Target, VOC domain-containing protein: MAAPFRKLEYLYVGTSDFERDLAYYRDVLKAELVWNLTGFGAHVAAFKVGLGPLLLIADHRPAPSCMPVYAVEDLDAAVRALKKRGWKPHGGRIEIPNGPCQPFEDPSGNRFAIFENVRPNVFR

Starting minibinder: EERMSEKFTKEEAESKLRKDKRNLKRLLENPPYYDKDDPDFKFALRNNKEAIKELEEKLEELDQ

Predicted structure:
């Protein structure tokens, strides 16, 4: 398999004060709130800021941080193929509402994740 | 704000619950090579445990 990465789905942004930051995106940036969810150990809100990925503000991420999340077609297959090339996961696999998500680091310590959308309609 | 479990149909909740249990077992039995204090690893444990609890509660309510 060549590179498994597809669309940049999310930018996962940490917050140190969820309600303050929610109001900032909504009222100062005038971003569109798409969803605002609690549960599964976290509080996360999704904003449409521009035409690109959804921006997720999340209380389970370090603040400040920004983690790009790329879609893959099949997470288990992508993980197996990438490991053969010297890739390794960092952080544990999580299950976000649309599907499983696996963080990793590049050699410089920048954090990314790969994600498989197995429940595309969970927010419809 | 909404509760995340409310977004799932019964079938979706059952499917996710099976995956969460499998993933939690994997995390506990085969911990990753990286630092155990990694915030994403700590969250992975919390996320799977809380999802199992909340999805089981939802499914019990639906069976009443």
């Amino acid at each position: 398999m060549a590179a498994p990465f597809r669309k940049l789905e999310y930018l996962y942004v940490g917050t140190s004060d969820f309600e303050r930051d929610l109001a900032y995106y909504r009222d100062v940036l005038k971003a569109e709130l798409v969803w605002n969810l609690t549960g599964f150990g976290a509080h996360v809100a999704a904003f449409k800021v521009g035409l690109g990925p959804l921006l997720l503000i999340a209380d389970h991420r370090p603040a400040p941080s920004c983690m790009p999340v790329y879609a893959v077609e099949d997470l288990d297959a992508a993980v197996r193929a990438l490991k053969k090339r010297g890739w390794k996961p960092h952080g544990g696999r999580i299950e976000i509402p649309n599907g499983p998500c696996q963080p990793f680091e590049d050699p410089s310590g920048n954090r990314f994740a790969i994600f498989e959308n197995v429940r595309p309609n969970v927010f419809r | 704000e909404e509760r995340m479990s409310e977004k799932f149909t019964k079938e979706e909740a059952e499917s996710k619950l099976r995956k969460d249990k499998r993933n939690l077992k994997r995390l506990l039995e085969n911990p990753p090579y990286y630092d155990k204090d990694d915030p994403d690893f700590k969250f992975a444990l919390r996320n799977n445990k809380e999802a199992i609890k909340e999805l089981e509660e939802k499914l019990e309510e639906l069976d009443q």

All structures and binding outcomes here are predictions, with no experimental measurements behind them.

## Step 1: R26W+E54D

R26W+E54D appeared to leave predicted affinity far lower, and the starting design remained the current lead. Binder Arg26 had sat near the like-charged target Arg93, while binder Glu54 hydrogen-bonded to the backbone of target Phe40. Aspartate may have been too short for that bond, or tryptophan too bulky, but the variant could not be placed reliably.

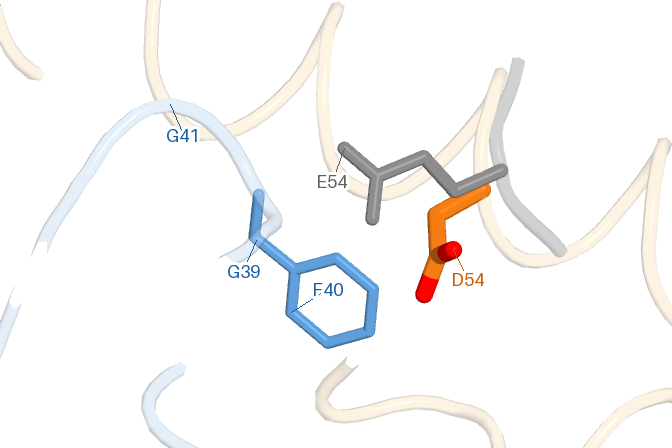
E54D overlaid on the earlier pose, with the old side chain gray, the new one orange, and target Gly39, Phe40 and Gly41 blue. The close-ups each come from a single predicted structure, whose polar contacts are dashed; the discussion ignores those that don't recur across predictions.

## Step 2: Y34F+A51P

With Y34F+A51P included, the binder was predicted to fall far short of the current lead. Binder Tyr34 had rested against target His90 and hydrogen-bonded to the Gly91 backbone; phenylalanine, lacking the hydroxyl, made no lasting contact. Binder Pro51 still met target Phe40 but may have distorted the second helix, where Asn47 and Glu50 lost their contacts with that residue.

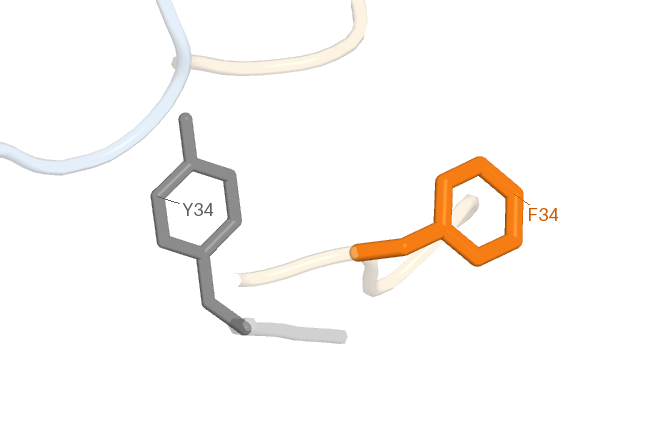
Y34F, with the old binder overlaid on the new pose and no target residue near enough to draw.

## Step 3: F43H+E54D

For the F43H+E54D variant, computed affinity fell sharply, and no dependable binding mode emerged. Binder Phe43 had nestled among target Gly41, Ala42, His60 and Ile94, a site that may disfavor the more polar histidine. E54D was again present, so the cause remained ambiguous.

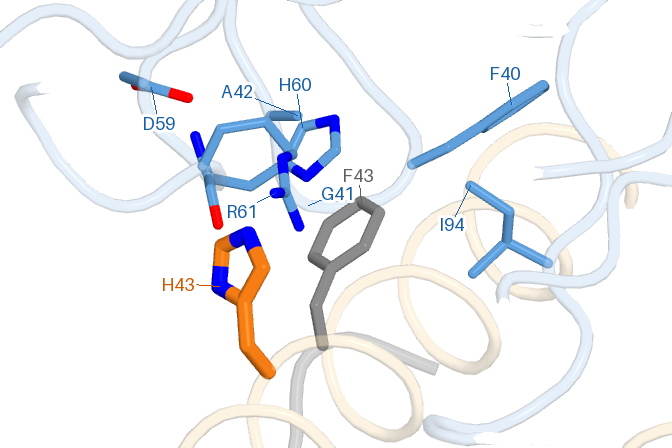
F43H overlaid on the earlier pose, near target Gly41, Ala42, His60 and Ile94.

## Step 4: M4I

Introducing M4I gave tighter predicted binding, and this variant became the current lead. In the binder's N-terminal loop, Ile4 kept methionine's backbone hydrogen bond to target Thr38 and its packing against Leu37, Gly39, Phe40 and Pro97. It added packing against target Thr38 and Phe123, although binder Lys7 lost touch with the latter. The branched, less flexible side chain probably fitted this largely nonpolar patch better.

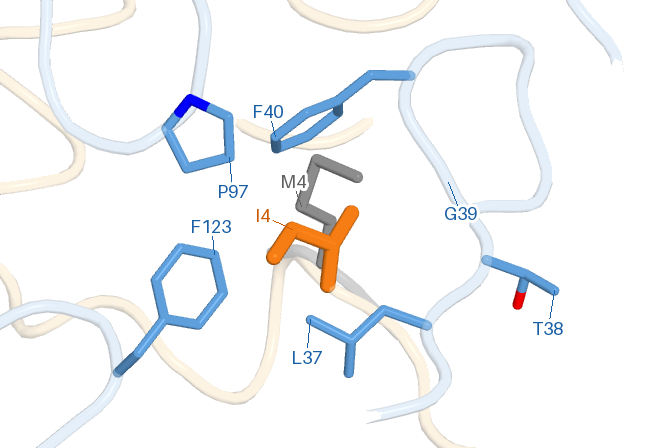
M4I among target Leu37, Thr38, Phe40, Pro97 and Phe123.

## Step 5: E12R

For E12R, the model expected binding to fall steeply and found no convincing placement. Glu12, in the binder's first helix, had lain against target Arg119 and Val122. Reversing its charge probably turned attraction to that arginine into repulsion.

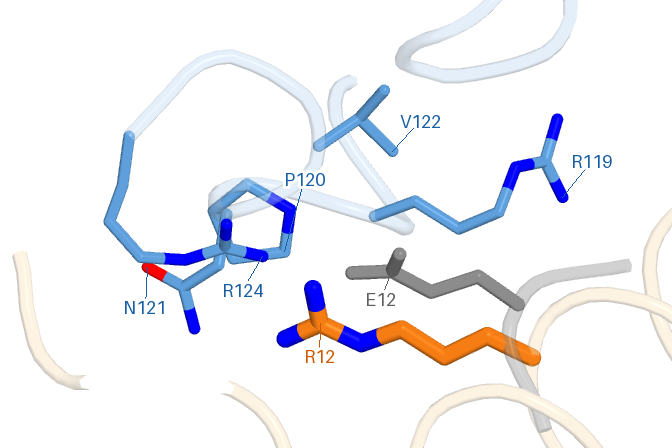
E12R overlaid on the earlier pose, near target Arg119, Val122 and Arg124.

## Step 6: K7R+D38N

The K7R+D38N complex was predicted to be much looser than that of the current lead. Binder Lys7 had contacted target Leu37 and Val122, whereas binder Asp38 only grazed target His90. The variant's geometry was uncertain, and these modest loop contacts did not explain so large a loss.

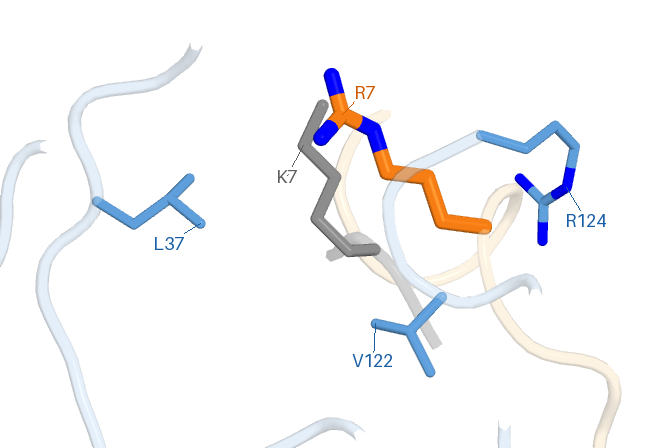
K7R overlaid on the earlier pose, near target Leu37, Val122 and Arg124.

## Step 7: F43Q

F43Q seemed to leave modelled affinity far lower, with no well-defined complex. In the current lead, binder Phe43 sat against target Ala42 and His60. This lone swap suggested that a flexible, polar amide could not replace the ring's broad nonpolar surface.

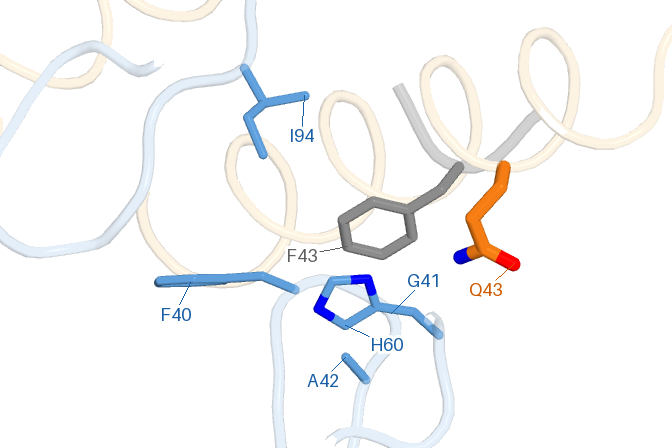
F43Q overlaid on the earlier pose, near target Ala42, His60 and Ile94.

## Step 8: I4M+K16F

When it carried I4M+K16F, the binder was expected to trail the current lead badly, and its placement was unresolved. Binder Lys16 had lain along target Phe40, Glu95, Pro97 and Arg119, hydrogen-bonding to the Glu95 backbone. Since I4M merely restored the starting residue, crowding by the rigid ring at binder position 16 plausibly added to the loss.

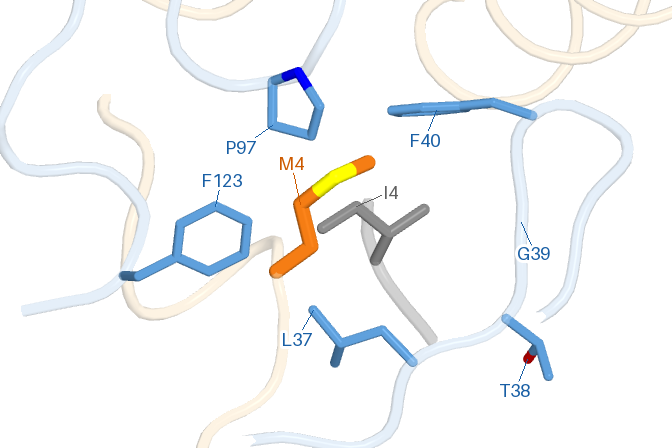
I4M overlaid on the earlier pose, near target Leu37, Phe40, Pro97 and Phe123.

## Step 9: R3N

For the R3N variant, predicted affinity stayed about level, and the swap was not kept. Both residues at this binder loop position only brushed target Thr38, suggesting that the side chain mattered little.

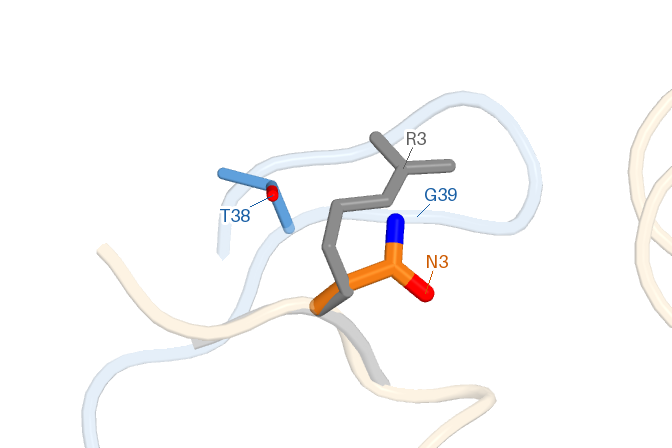
R3N beside target Thr38 and Gly39.

## Step 10: K7L+K16I

Introducing K7L+K16I tightened computed binding, and both swaps joined M4I in the current lead. Binder Leu7 retained contact with target Leu37 and Val122 and also reached Pro97 and Phe123, a hydrophobic cluster likely to prefer leucine over lysine. Binder Ile16 still met target Glu95 and Arg119 but gave up the hydrogen bond and the Phe40 and Pro97 contacts. Binder Ile4 also lost some packing. Neither swap was tested alone, so the gain could be assigned only to the pair.

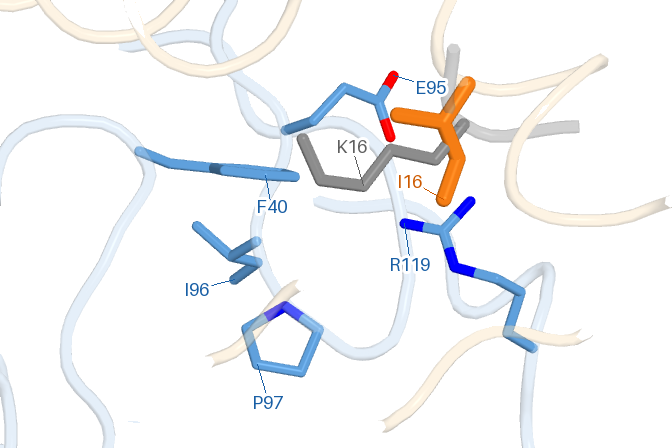
K16I near target Phe40, Glu95, Pro97 and Arg119.

## Step 11: L7S+N47Q

For L7S+N47Q, the model anticipated a large drop in binding. The binder's small, polar Ser7 scarcely reached the cluster that leucine had covered. In its second helix, Asn47 had hydrogen-bonded to the backbones of target Phe40 and Glu95, and the longer glutamine kept only the Glu95 bond. Either loss could have contributed.

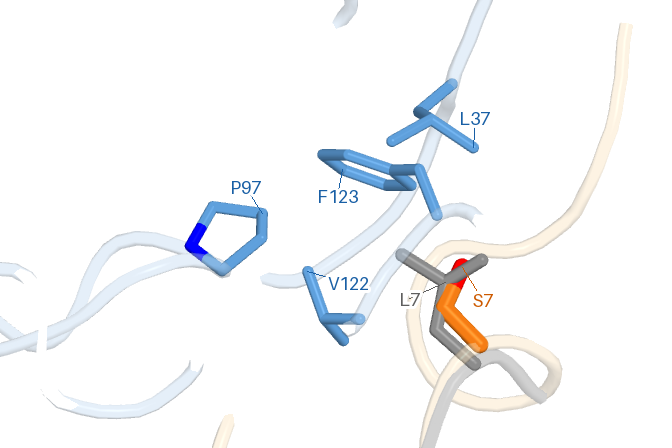
L7S facing target Leu37, Pro97, Val122 and Phe123.

## Step 12: Y34L+F41M

The modelled Y34L+F41M complex held together less tightly than that of the current lead. Binder Leu34 still touched target His90 but lost tyrosine's packing and hydrogen bond at Gly91, and neighboring binder Tyr33 lost contacts with target Lys88 and Pro89. Binder position 41 was peripheral with either residue, making Y34L the likelier, though unproven, cause.

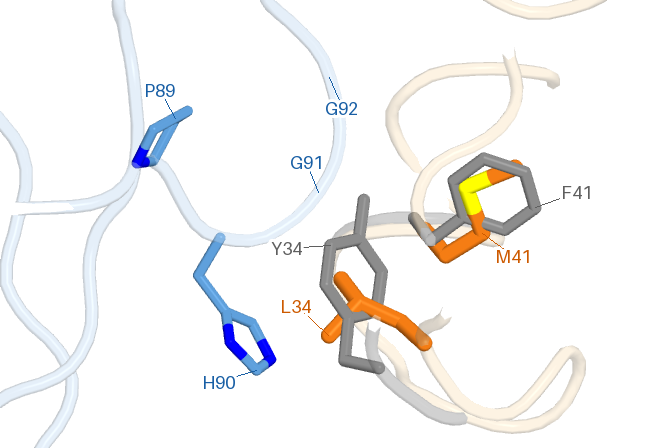
Y34L+F41M near target Pro89, His90, Gly91 and Gly92.

## Step 13: Y34D+N47M

Y34D+N47M appeared to reduce predicted affinity greatly. Binder Asp34 made no persistent target contact. Binder Met47 leaned on target His60, Ile94 and Ile96 but lacked both of asparagine's hydrogen bonds. The added nonpolar contact apparently could not offset the losses.

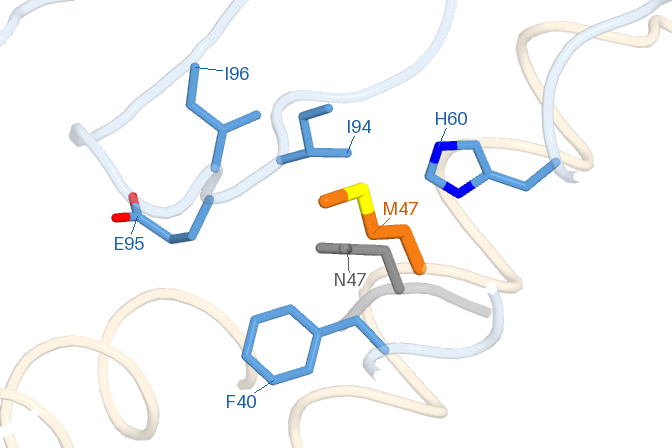
N47M among target Phe40, His60, Ile94, Glu95 and Ile96.

## Step 14: A44P

With A44P in place, predicted binding lagged far behind the current lead. Binder Ala44 had fitted against target Gly92, and proline also reached Ile94. However, proline lacks the amide hydrogen used in helical bonding and may have strained the second helix, shifting the binder. Its distant Glu2 also lost a hydrogen bond to target Thr38.

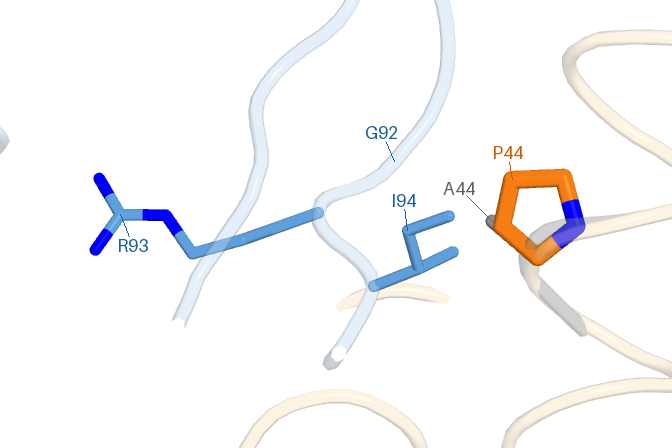
A44P beside target Gly92, Arg93 and Ile94.

## Step 15: E1S+N47S

For the E1S+N47S variant, computed affinity rose, and both swaps entered the current lead. Binder Ser1 stayed against target Asn36 while removing a negative charge near target Glu19. Binder Ser47 kept the hydrogen bond to the target Phe40 backbone but let go of Ile94 and Glu95. Elsewhere, binder Ile16 reached target Phe40, and binder Asn23 bonded to the target Arg93 backbone. Reduced repulsion, closer seating around a smaller residue, or both may have been responsible.

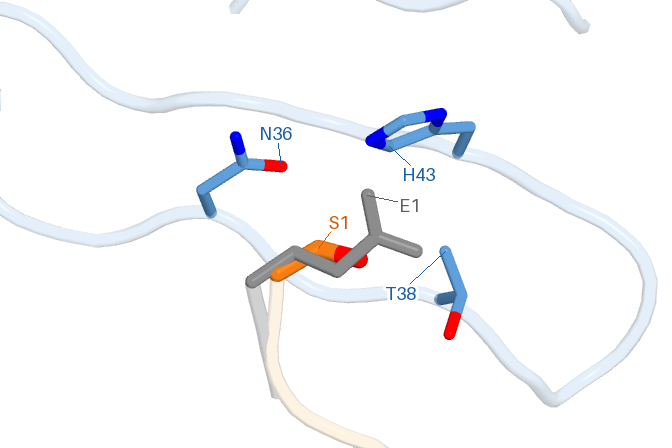
E1S near target Asn36, Thr38 and His43.

## Step 16: K19H+A44D

Introducing K19H+A44D gave much looser predicted binding, and the pair was discarded. Binder His19 kept lysine's contact with target Glu95 without the like-charge pairing at Arg119. Binder Asp44 only skimmed target Gly92 and Ile94, and binder Asn23 lost its packing against target Arg93. A charged group was probably ill suited to alanine's snug site, although the swaps were not separated.

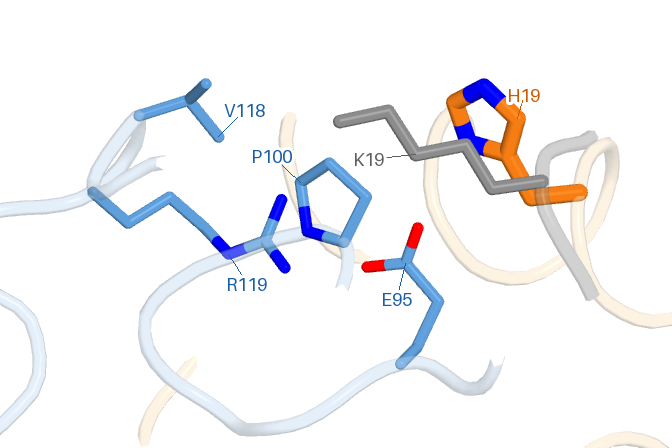
K19H near target Glu95, Pro100, Val118 and Arg119.

## Final design

The best design carried E1S+M4I+K7L+K16I+N47S. Its interface was modelled with confidence, and it was predicted to bind far better than the starting design.

Final sequence: SERISELFTKEEAESILRKDKRNLKRLLENPPYYDKDDPDFKFALRSNKEAIKELEEKLEELDQ

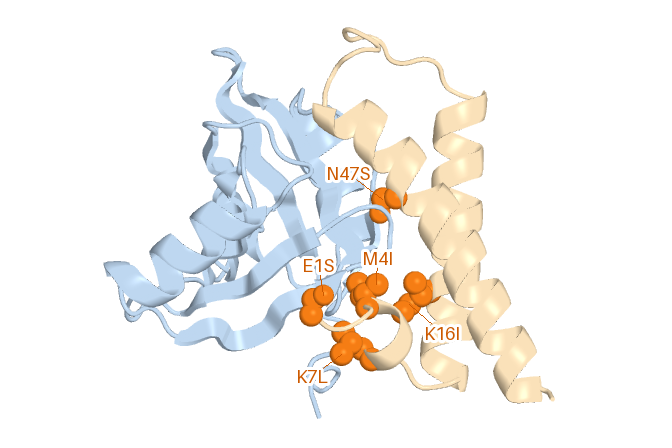
The final complex, with the target pale blue, the binder pale orange and the changed side chains as orange spheres.

The predictions favored branched hydrophobic residues at binder positions 4 and 7, which joined Phe8 in covering target Leu37, Phe40, Pro97, Val122 and Phe123. They also favored binder Phe43 against target Ala42 and His60, a small Ala44 against target Gly92, and an acidic residue 12 near target Arg119 and Arg124.

Paired swaps gave more tentative support to binder Ser1 and Ile16, and to hydrogen bonds with the target backbone from binder Tyr34, Glu54 and a short polar residue 47. In the final model, binder Asp38 and Asp40 also formed salt bridges with target Arg111, and Asp40 another with target Arg61.

The predictions argued against arginine at binder position 12, glutamine at 43 and proline at 44. Less certainly, they disfavored serine or arginine at 7, an aromatic ring at 16, replacing tyrosine at 34, aspartate at 44, longer side chains at 47 and proline at 51.